Interviewer: The target is the flagellar protein FliT from Oxalobacteraceae.

Target sequence: MNGDEVIAIYESISRLTDEMLAAARAADWELLATLETQCGKHISNLRNCEESISLSDELRSRKVDIIKKILEDDRDIRNLTEPGLRKLSALIQSNQTEQKLLNTYGMGS

Starting binder: NALKEVVEKQKKFLLELAEIVVDELEEVAEKVDSDEIKKLIEALKAVMDSDEPVEGLRELQDLLEDAVDVLEDKFN

Here is the predicted structure of the unmutated complex.
């Protein structure tokens, strides 16, 4: 893997975080989870390969710019997911209680 | 479920990104004698080693943004 290929992976991660942000804004949590899986594969590959690769100053500056964008997207995504997670956890807990009562009594009729 | 899975993956992703940023800071610290950079590295490593829950992720995010700003200044 060379320096240009390293940057291409960072760019792919940034494109995924853009898509993740759009999914979060649409409350499409299943799509968001799918995109997160793809993103995690890219960063795991990057960490495994980047250790042996020396980047030029130009590419290192570009890497830092891309990471900055990724962090901004990650923050925006987290701001959308945390309130939703609290609301969803409360609703799930309520639904689980309701479902548990229906199953326990078996009296649906 | 999907949302909880997302949050867990966000944590893992952010920790992996943090290790990349720390490696960059450590390389800069070898070439530039800067107390600011050394303090950032120490703070990042302390938060990364913490078993803290979601609130630790917010602190890590803030430190990472500061670290990236410092790197941007040093490379540009």
């Amino acid at each position: 893997m060379n320096g240009d290929e390293v940057i291409a992976i960072y760019e792919s991660i940034s494109r995924l975080t853009d898509e993740m942000l759009a999914a979060a804004r649409a409350a499409d949590w299943e799509l968001l989870a799918t995109l997160e899986t793809q993103c995690g594969k890219h960063i795991s590959n990057l960490r495994n390969c980047e250790e042996s690769i020396s980047l030029s100053d130009e590419l290192r500056s570009r890497k830092v710019d891309i990471i900055k964008k990724i962090l901004e997207d990650d923050r925006d995504i987290r701001n959308l997911t945390e309130p939703g997670l609290r609301k969803l956890s409360a609703l799930i807990q309520s639904n689980q209680t309701e479902q548990k009562l229906l199953n326990t009594y078996g009296m649906g009729s | 479920n999907a949302l909880k899975e997302v949050v867990e993956k966000q944590k893992k992703f952010l920790l992996e990104l943090a290790e990349i940023v720390v490696d960059e800071l450590e390389e800069v610290a070898e070439k530039v004698d800067s107390d600011e950079i050394k303090k950032l590295i120490e703070a990042l490593k302390a938060v990364m080693d913490s078993d803290e829950p979601v609130e630790g992720l917010r602190e890590l995010q803030d430190l990472l943004e500061d670290a990236v700003d410092v790197l941007e200044d040093k490379f540009n």

All structures and shifts in binding here are predicted, not measured.

Should I expect R58H, Q61F, L64F and V68W in the binder to boost binding?

Designer: No, expect a decline. Binder position 58 gives up its salt bridge to target Glu82, and 61 loses its hydrogen bonds. Despite new contacts, packing on target Ile67 and Arg60 also suffers, perhaps because three added rings crowd the interface. The start remains the running best.

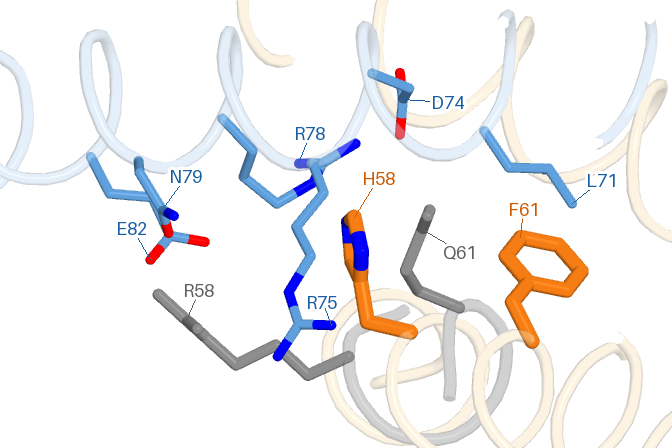
R58H and Q61F near target Leu71, Arg78 and Glu82, with old side chains gray, new ones orange and target residues blue. Here and below, any dashes link polar atoms that lie close in one sampled model; the description keeps to bonds found in a majority of the models.

Interviewer: If the running best acquires A2N, E24M and E72Q, which way does predicted binding move?

Designer: Upward, most likely. Binder Met24 trades two salt bridges for packing against target Lys63, Val64 and Ile67, while binder Gln72 hydrogen-bonds to target Asp65 and Lys68. Removing negative charges near target Glu50 and Asp65 may help. All three changes carry forward.

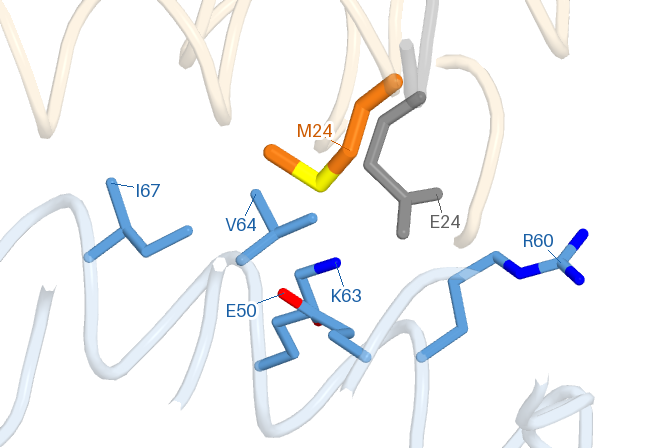
E24M among target Glu50, Lys63, Val64 and Ile67.

Interviewer: Is the L17V, E27L, R58M and D69E variant predicted to bind less or more avidly than the running best?

Designer: About equally, so it is not adopted. The shorter binder Val17 reaches target Leu71 but no longer Ile43 or Ile67, and salt bridges to target Arg60, Glu82 and Lys68 disappear. The contacts don't explain why this costs so little.

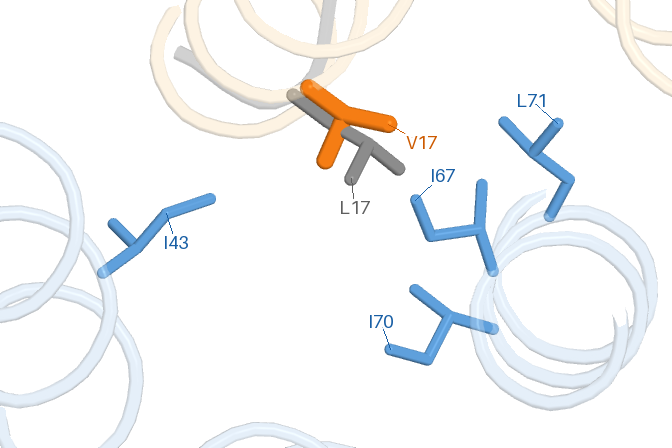
L17V beside target Ile43, Ile67 and Leu71.

Interviewer: Should I expect a boost from L17A, D69E and L71K?

Designer: No, expect a steep decline. No reliable bound arrangement emerges, so the new contacts are unknown. Binder Leu17 and Leu71 normally cover hydrophobic target residues, including Ile67 and Val64 respectively; shrinking one leucine and charging the other plausibly undermines that packing.

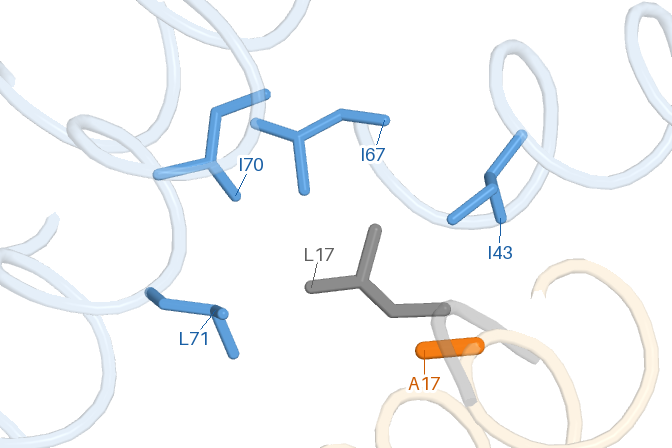
L17A, overlaid on the earlier design's pose, near target Ile43, Ile67 and Leu71.

Interviewer: With F13L, E65G and F75M, where would modelled binding go?

Designer: Probably nowhere. Binder position 13 loses target Ile13, Ile43 and Ile70, keeps Cys39 and gains Glu36, while binder Gly65 cannot bridge to target Arg75. New contacts elsewhere, such as binder Leu17 against target Ile70, may compensate. The running best stands.

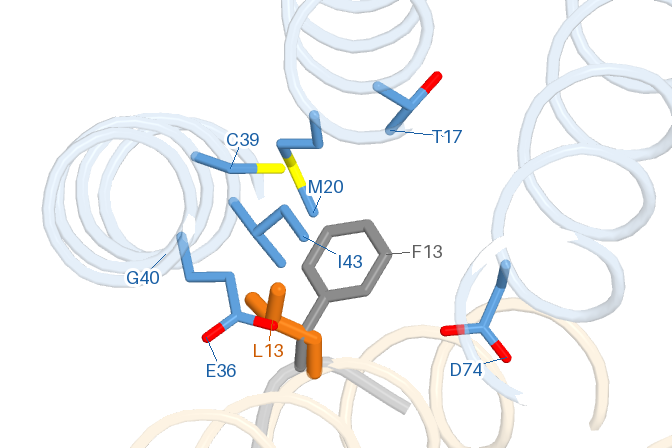
F13L near target Glu36, Cys39 and Ile43.

Interviewer: Do Q10H, L14R, M24P and L64F make predicted binding less or more avid?

Designer: Much less avid. Binder His10 and Arg14 gain polar contacts with target Asp74, but the arginine sits near the like-charged target Arg78. Binder Pro24 loses nearly all the methionine's packing and, lacking a backbone amide hydrogen, may disrupt the first helix.

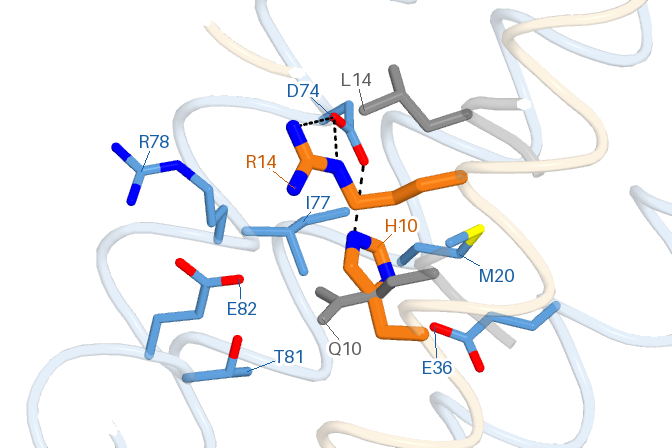
Q10H and L14R near target Glu36, Asp74, Arg78 and Glu82.

Interviewer: Should I expect E5Q, K31E and D62N to strengthen binding?

Designer: No, expect essentially no change. Binder Glu31 turns a like-charge pairing with target Arg60 into a salt bridge, but binder position 62 loses its bridge to target Arg75. The effects may cancel, and nothing is kept.

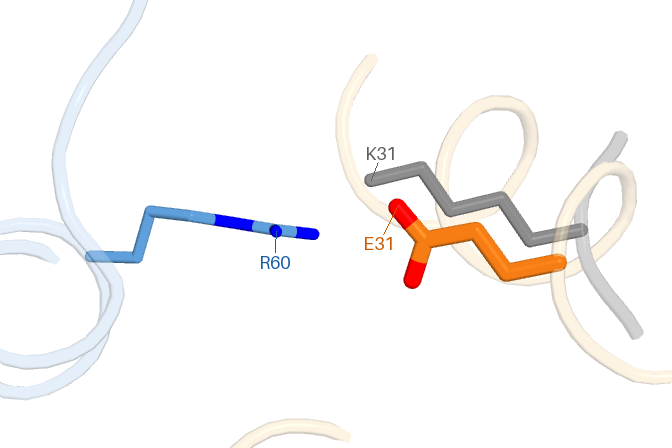
K31E beside target Arg60.

Interviewer: Suppose the running best acquires K11N, E16D, E36R and Q61L. Which way does computed binding move?

Designer: Most likely upward, and all four are kept. Binder Leu61 gives up glutamine's hydrogen bonds and rests against target Leu71 and Arg75, whose hydrocarbon portions may suit it. Binder Asn11 gains a hydrogen bond to target Arg78, and binder Asp16 preserves the bridge to target Arg47. Binder Arg36 makes no lasting contact.

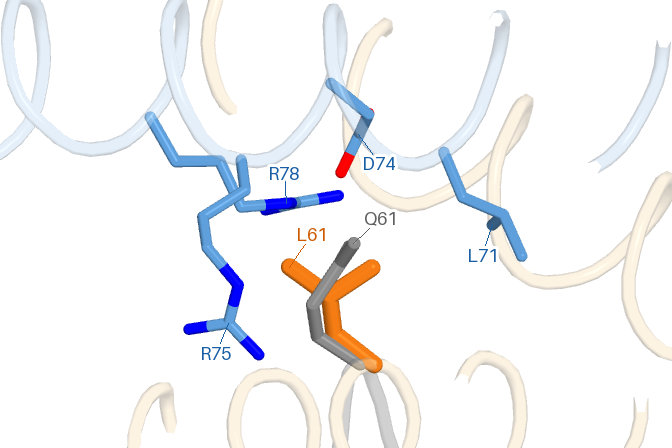
Q61L among target Leu71, Arg75 and Arg78.

Interviewer: Would you predict less or more avid binding with L17W, I20Y, D69T and F75W?

Designer: Far less avid. Binder Trp17 and Tyr20 touch additional target residues, including Tyr10, yet binder Asp16 loses its salt bridge and binder Met24 leaves target Val64. The bulky rings may push their neighbors out of place.

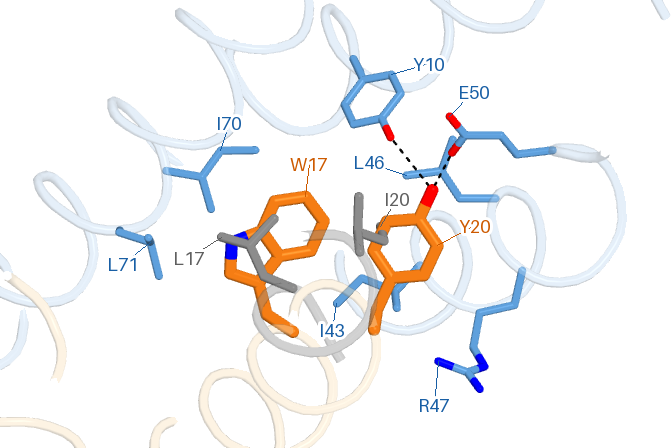
L17W and I20Y near target Tyr10, Ile43, Arg47 and Leu71.

Interviewer: Should I expect V7A, L57G, D62N and F75Y to boost binding?

Designer: Yes, a boost is likely, and this design becomes the running best. Binder Tyr75 keeps phenylalanine's contacts with target Arg60, Ser61 and Val64, and binder Ala7 still meets target Leu85. Binder Asn62 holds target Arg75 by a hydrogen bond instead of a salt bridge. Some packing appears on target Glu30 and Ala33, but the contacts offer no clear explanation.

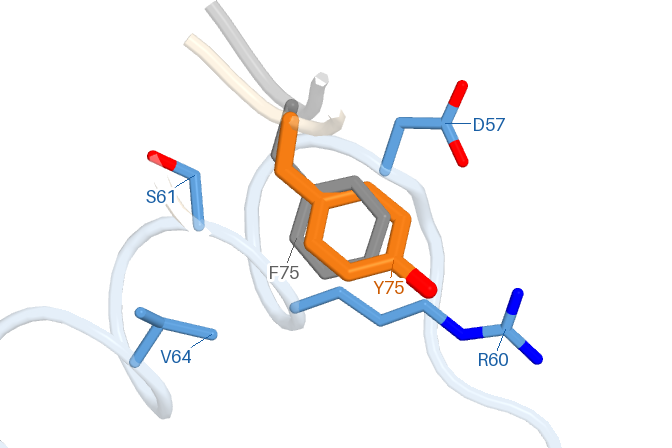
F75Y beside target Arg60, Ser61 and Val64.

Interviewer: Where would E8K, L17P and V21F take predicted binding?

Designer: Sharply downward. Binder Pro17 only grazes target Ile43 and loses Ile67 and Leu71, while the binder's N-terminal end leaves target Trp29. A proline distorting the first helix could account for both.

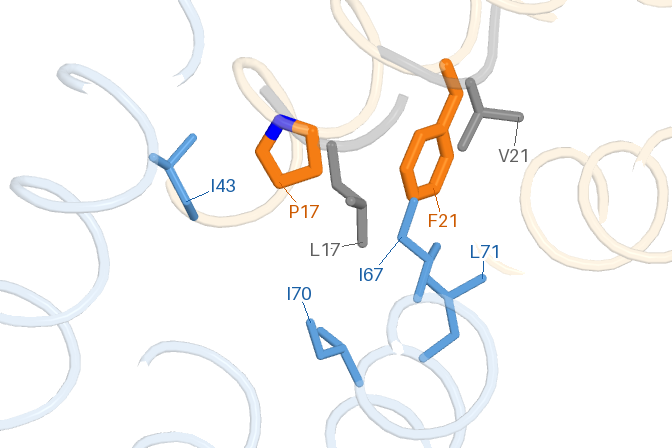
L17P and V21F near target Ile43, Ile67 and Leu71.

Interviewer: Is the I20Y, E27D and Y75P design expected to bind less or more avidly?

Designer: Less avidly. Binder Tyr20 exchanges target Tyr10 and Ile43 for Leu46. The shorter binder Asp27 misses target Arg60, and binder Pro75 loses the tyrosine's packing. Any of these could contribute.

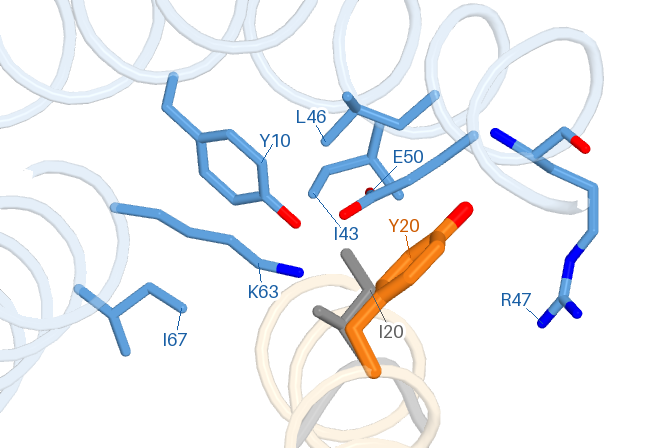
I20Y among target Tyr10, Ile43, Leu46 and Arg47.

Interviewer: Should I expect a gain from L17A, V68S and Y75W?

Designer: No, expect a decline. Binder Ala17 and Ser68 both lose target Leu71, and the alanine also loses target Ile67. Binder Trp75 adds target Asp57, but the thinner hydrophobic center probably matters more.

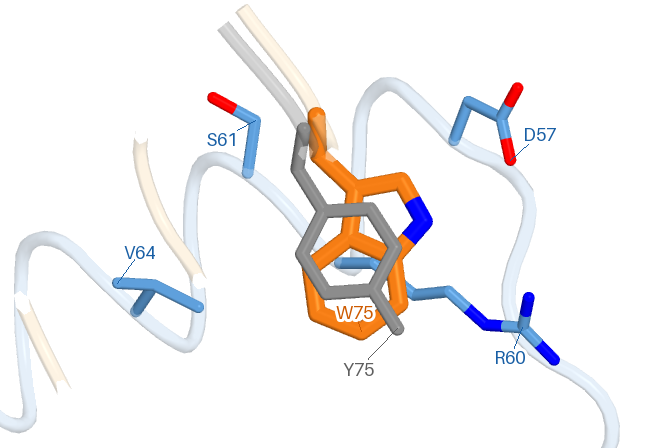
Y75W beside target Asp57, Arg60, Ser61 and Val64.

Interviewer: If the running best takes on N2Q, E27Q, N62S and E65Y, how does modelled binding move?

Designer: Downward, most likely. Binder Tyr65 gains contact with target Glu72, but a hydrogen bond replaces the salt bridge to target Arg75. Binder positions 2, 27 and 62 lose target Trp29, Arg60 and Arg75 respectively. Poorer pairing with those arginines may contribute.

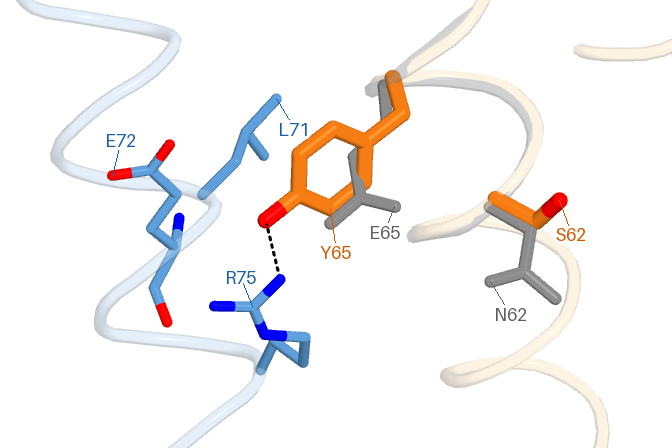
E65Y and N62S near target Leu71, Glu72 and Arg75.

Interviewer: With V6Y, E8W, D16H and I20E, is predicted binding less or more avid?

Designer: Much less avid. Binder Tyr6 reaches new partners, including target Met20, but binder His16 lacks the salt bridge to target Arg47. Binder Glu20 bridges to target Lys63 while losing isoleucine's contacts and approaching the like-charged target Glu50, plausibly a poor trade.

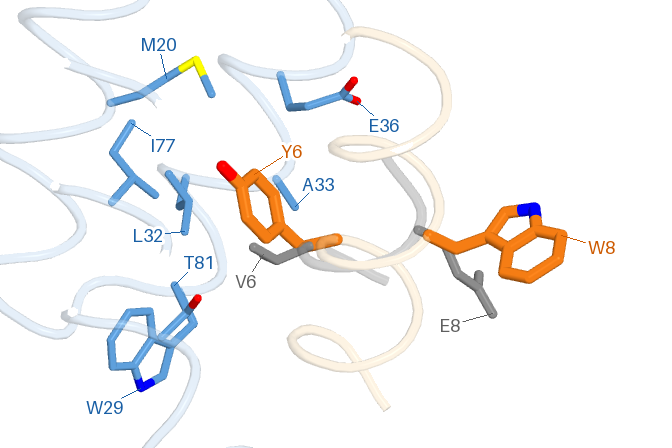
V6Y and E8W with target Met20, Leu32, Glu36 and Ile77.

Interviewer: Should I expect K4I, F13W and V54Q to boost binding?

Designer: Yes, a boost is likely, and all three are kept. Binder Trp13 loses target Ile13 but retains Cys39, Ile43 and Ile70 and adds Met20, Glu36 and Asp74. Its larger ring, with a polar nitrogen, may suit this partly hydrophobic, partly acidic pocket. Binder Ile4 settles against target Leu88, which lysine only brushes, while binder Gln54 leaves target Glu82.

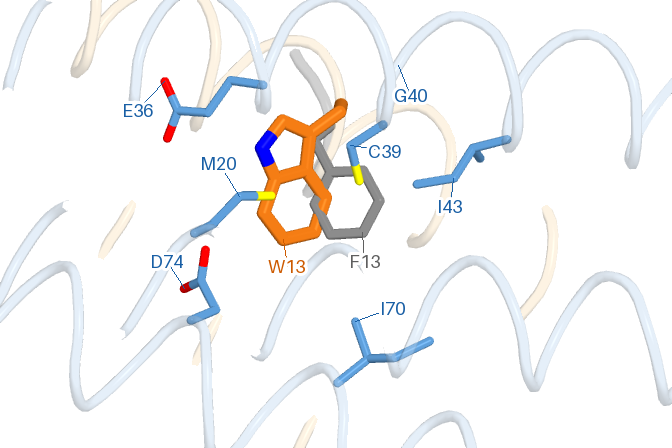
F13W among target Met20, Glu36, Cys39, Ile43, Ile70 and Asp74.

Interviewer: Which design is best overall?

Designer: This latest one, with a confidently modelled interface and far better predicted binding than the start.

Its sequence: NNLIEVAEKQNKWLLDLAEIVVDMLEEVAEKVDSDRIKKLIEALKAVMDSDEPQEGGRELLNLLEDAVDVLQDKYN

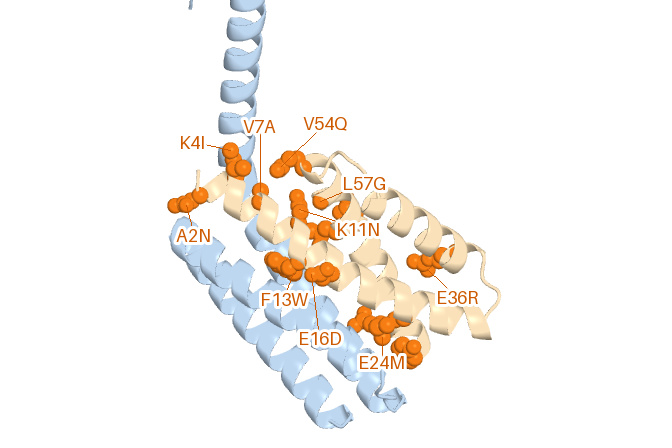
The whole final complex, with the target pale blue, the binder pale orange and side chains that differ from the start as orange spheres.

Interviewer: What does this target want from a binder?

Designer: The changes come in groups, so individual preferences are inferences. The predictions favor a hydrophobic strip along the binder's first helix: Leu3, Ile4 and Val6 around target Trp29 and Leu88, tryptophan at binder position 13, medium aliphatic side chains at 17 and 20, and methionine at 24. On the binder's third helix, they favor Leu61, Leu64 and Val68 around target Leu71, and tyrosine at 75 against target Val64.

Around that strip, they favor binder amides at 11 and 72 for hydrogen bonds, and acids at 16, 27 and 65 facing target Arg47, Arg60 and Arg75, although some salt bridges appear dispensable.

They disfavor designs with proline in the contacting helices, alanine or tryptophan at binder position 17, tyrosine or glutamate at 20, lysine at 71, or several large rings added at once.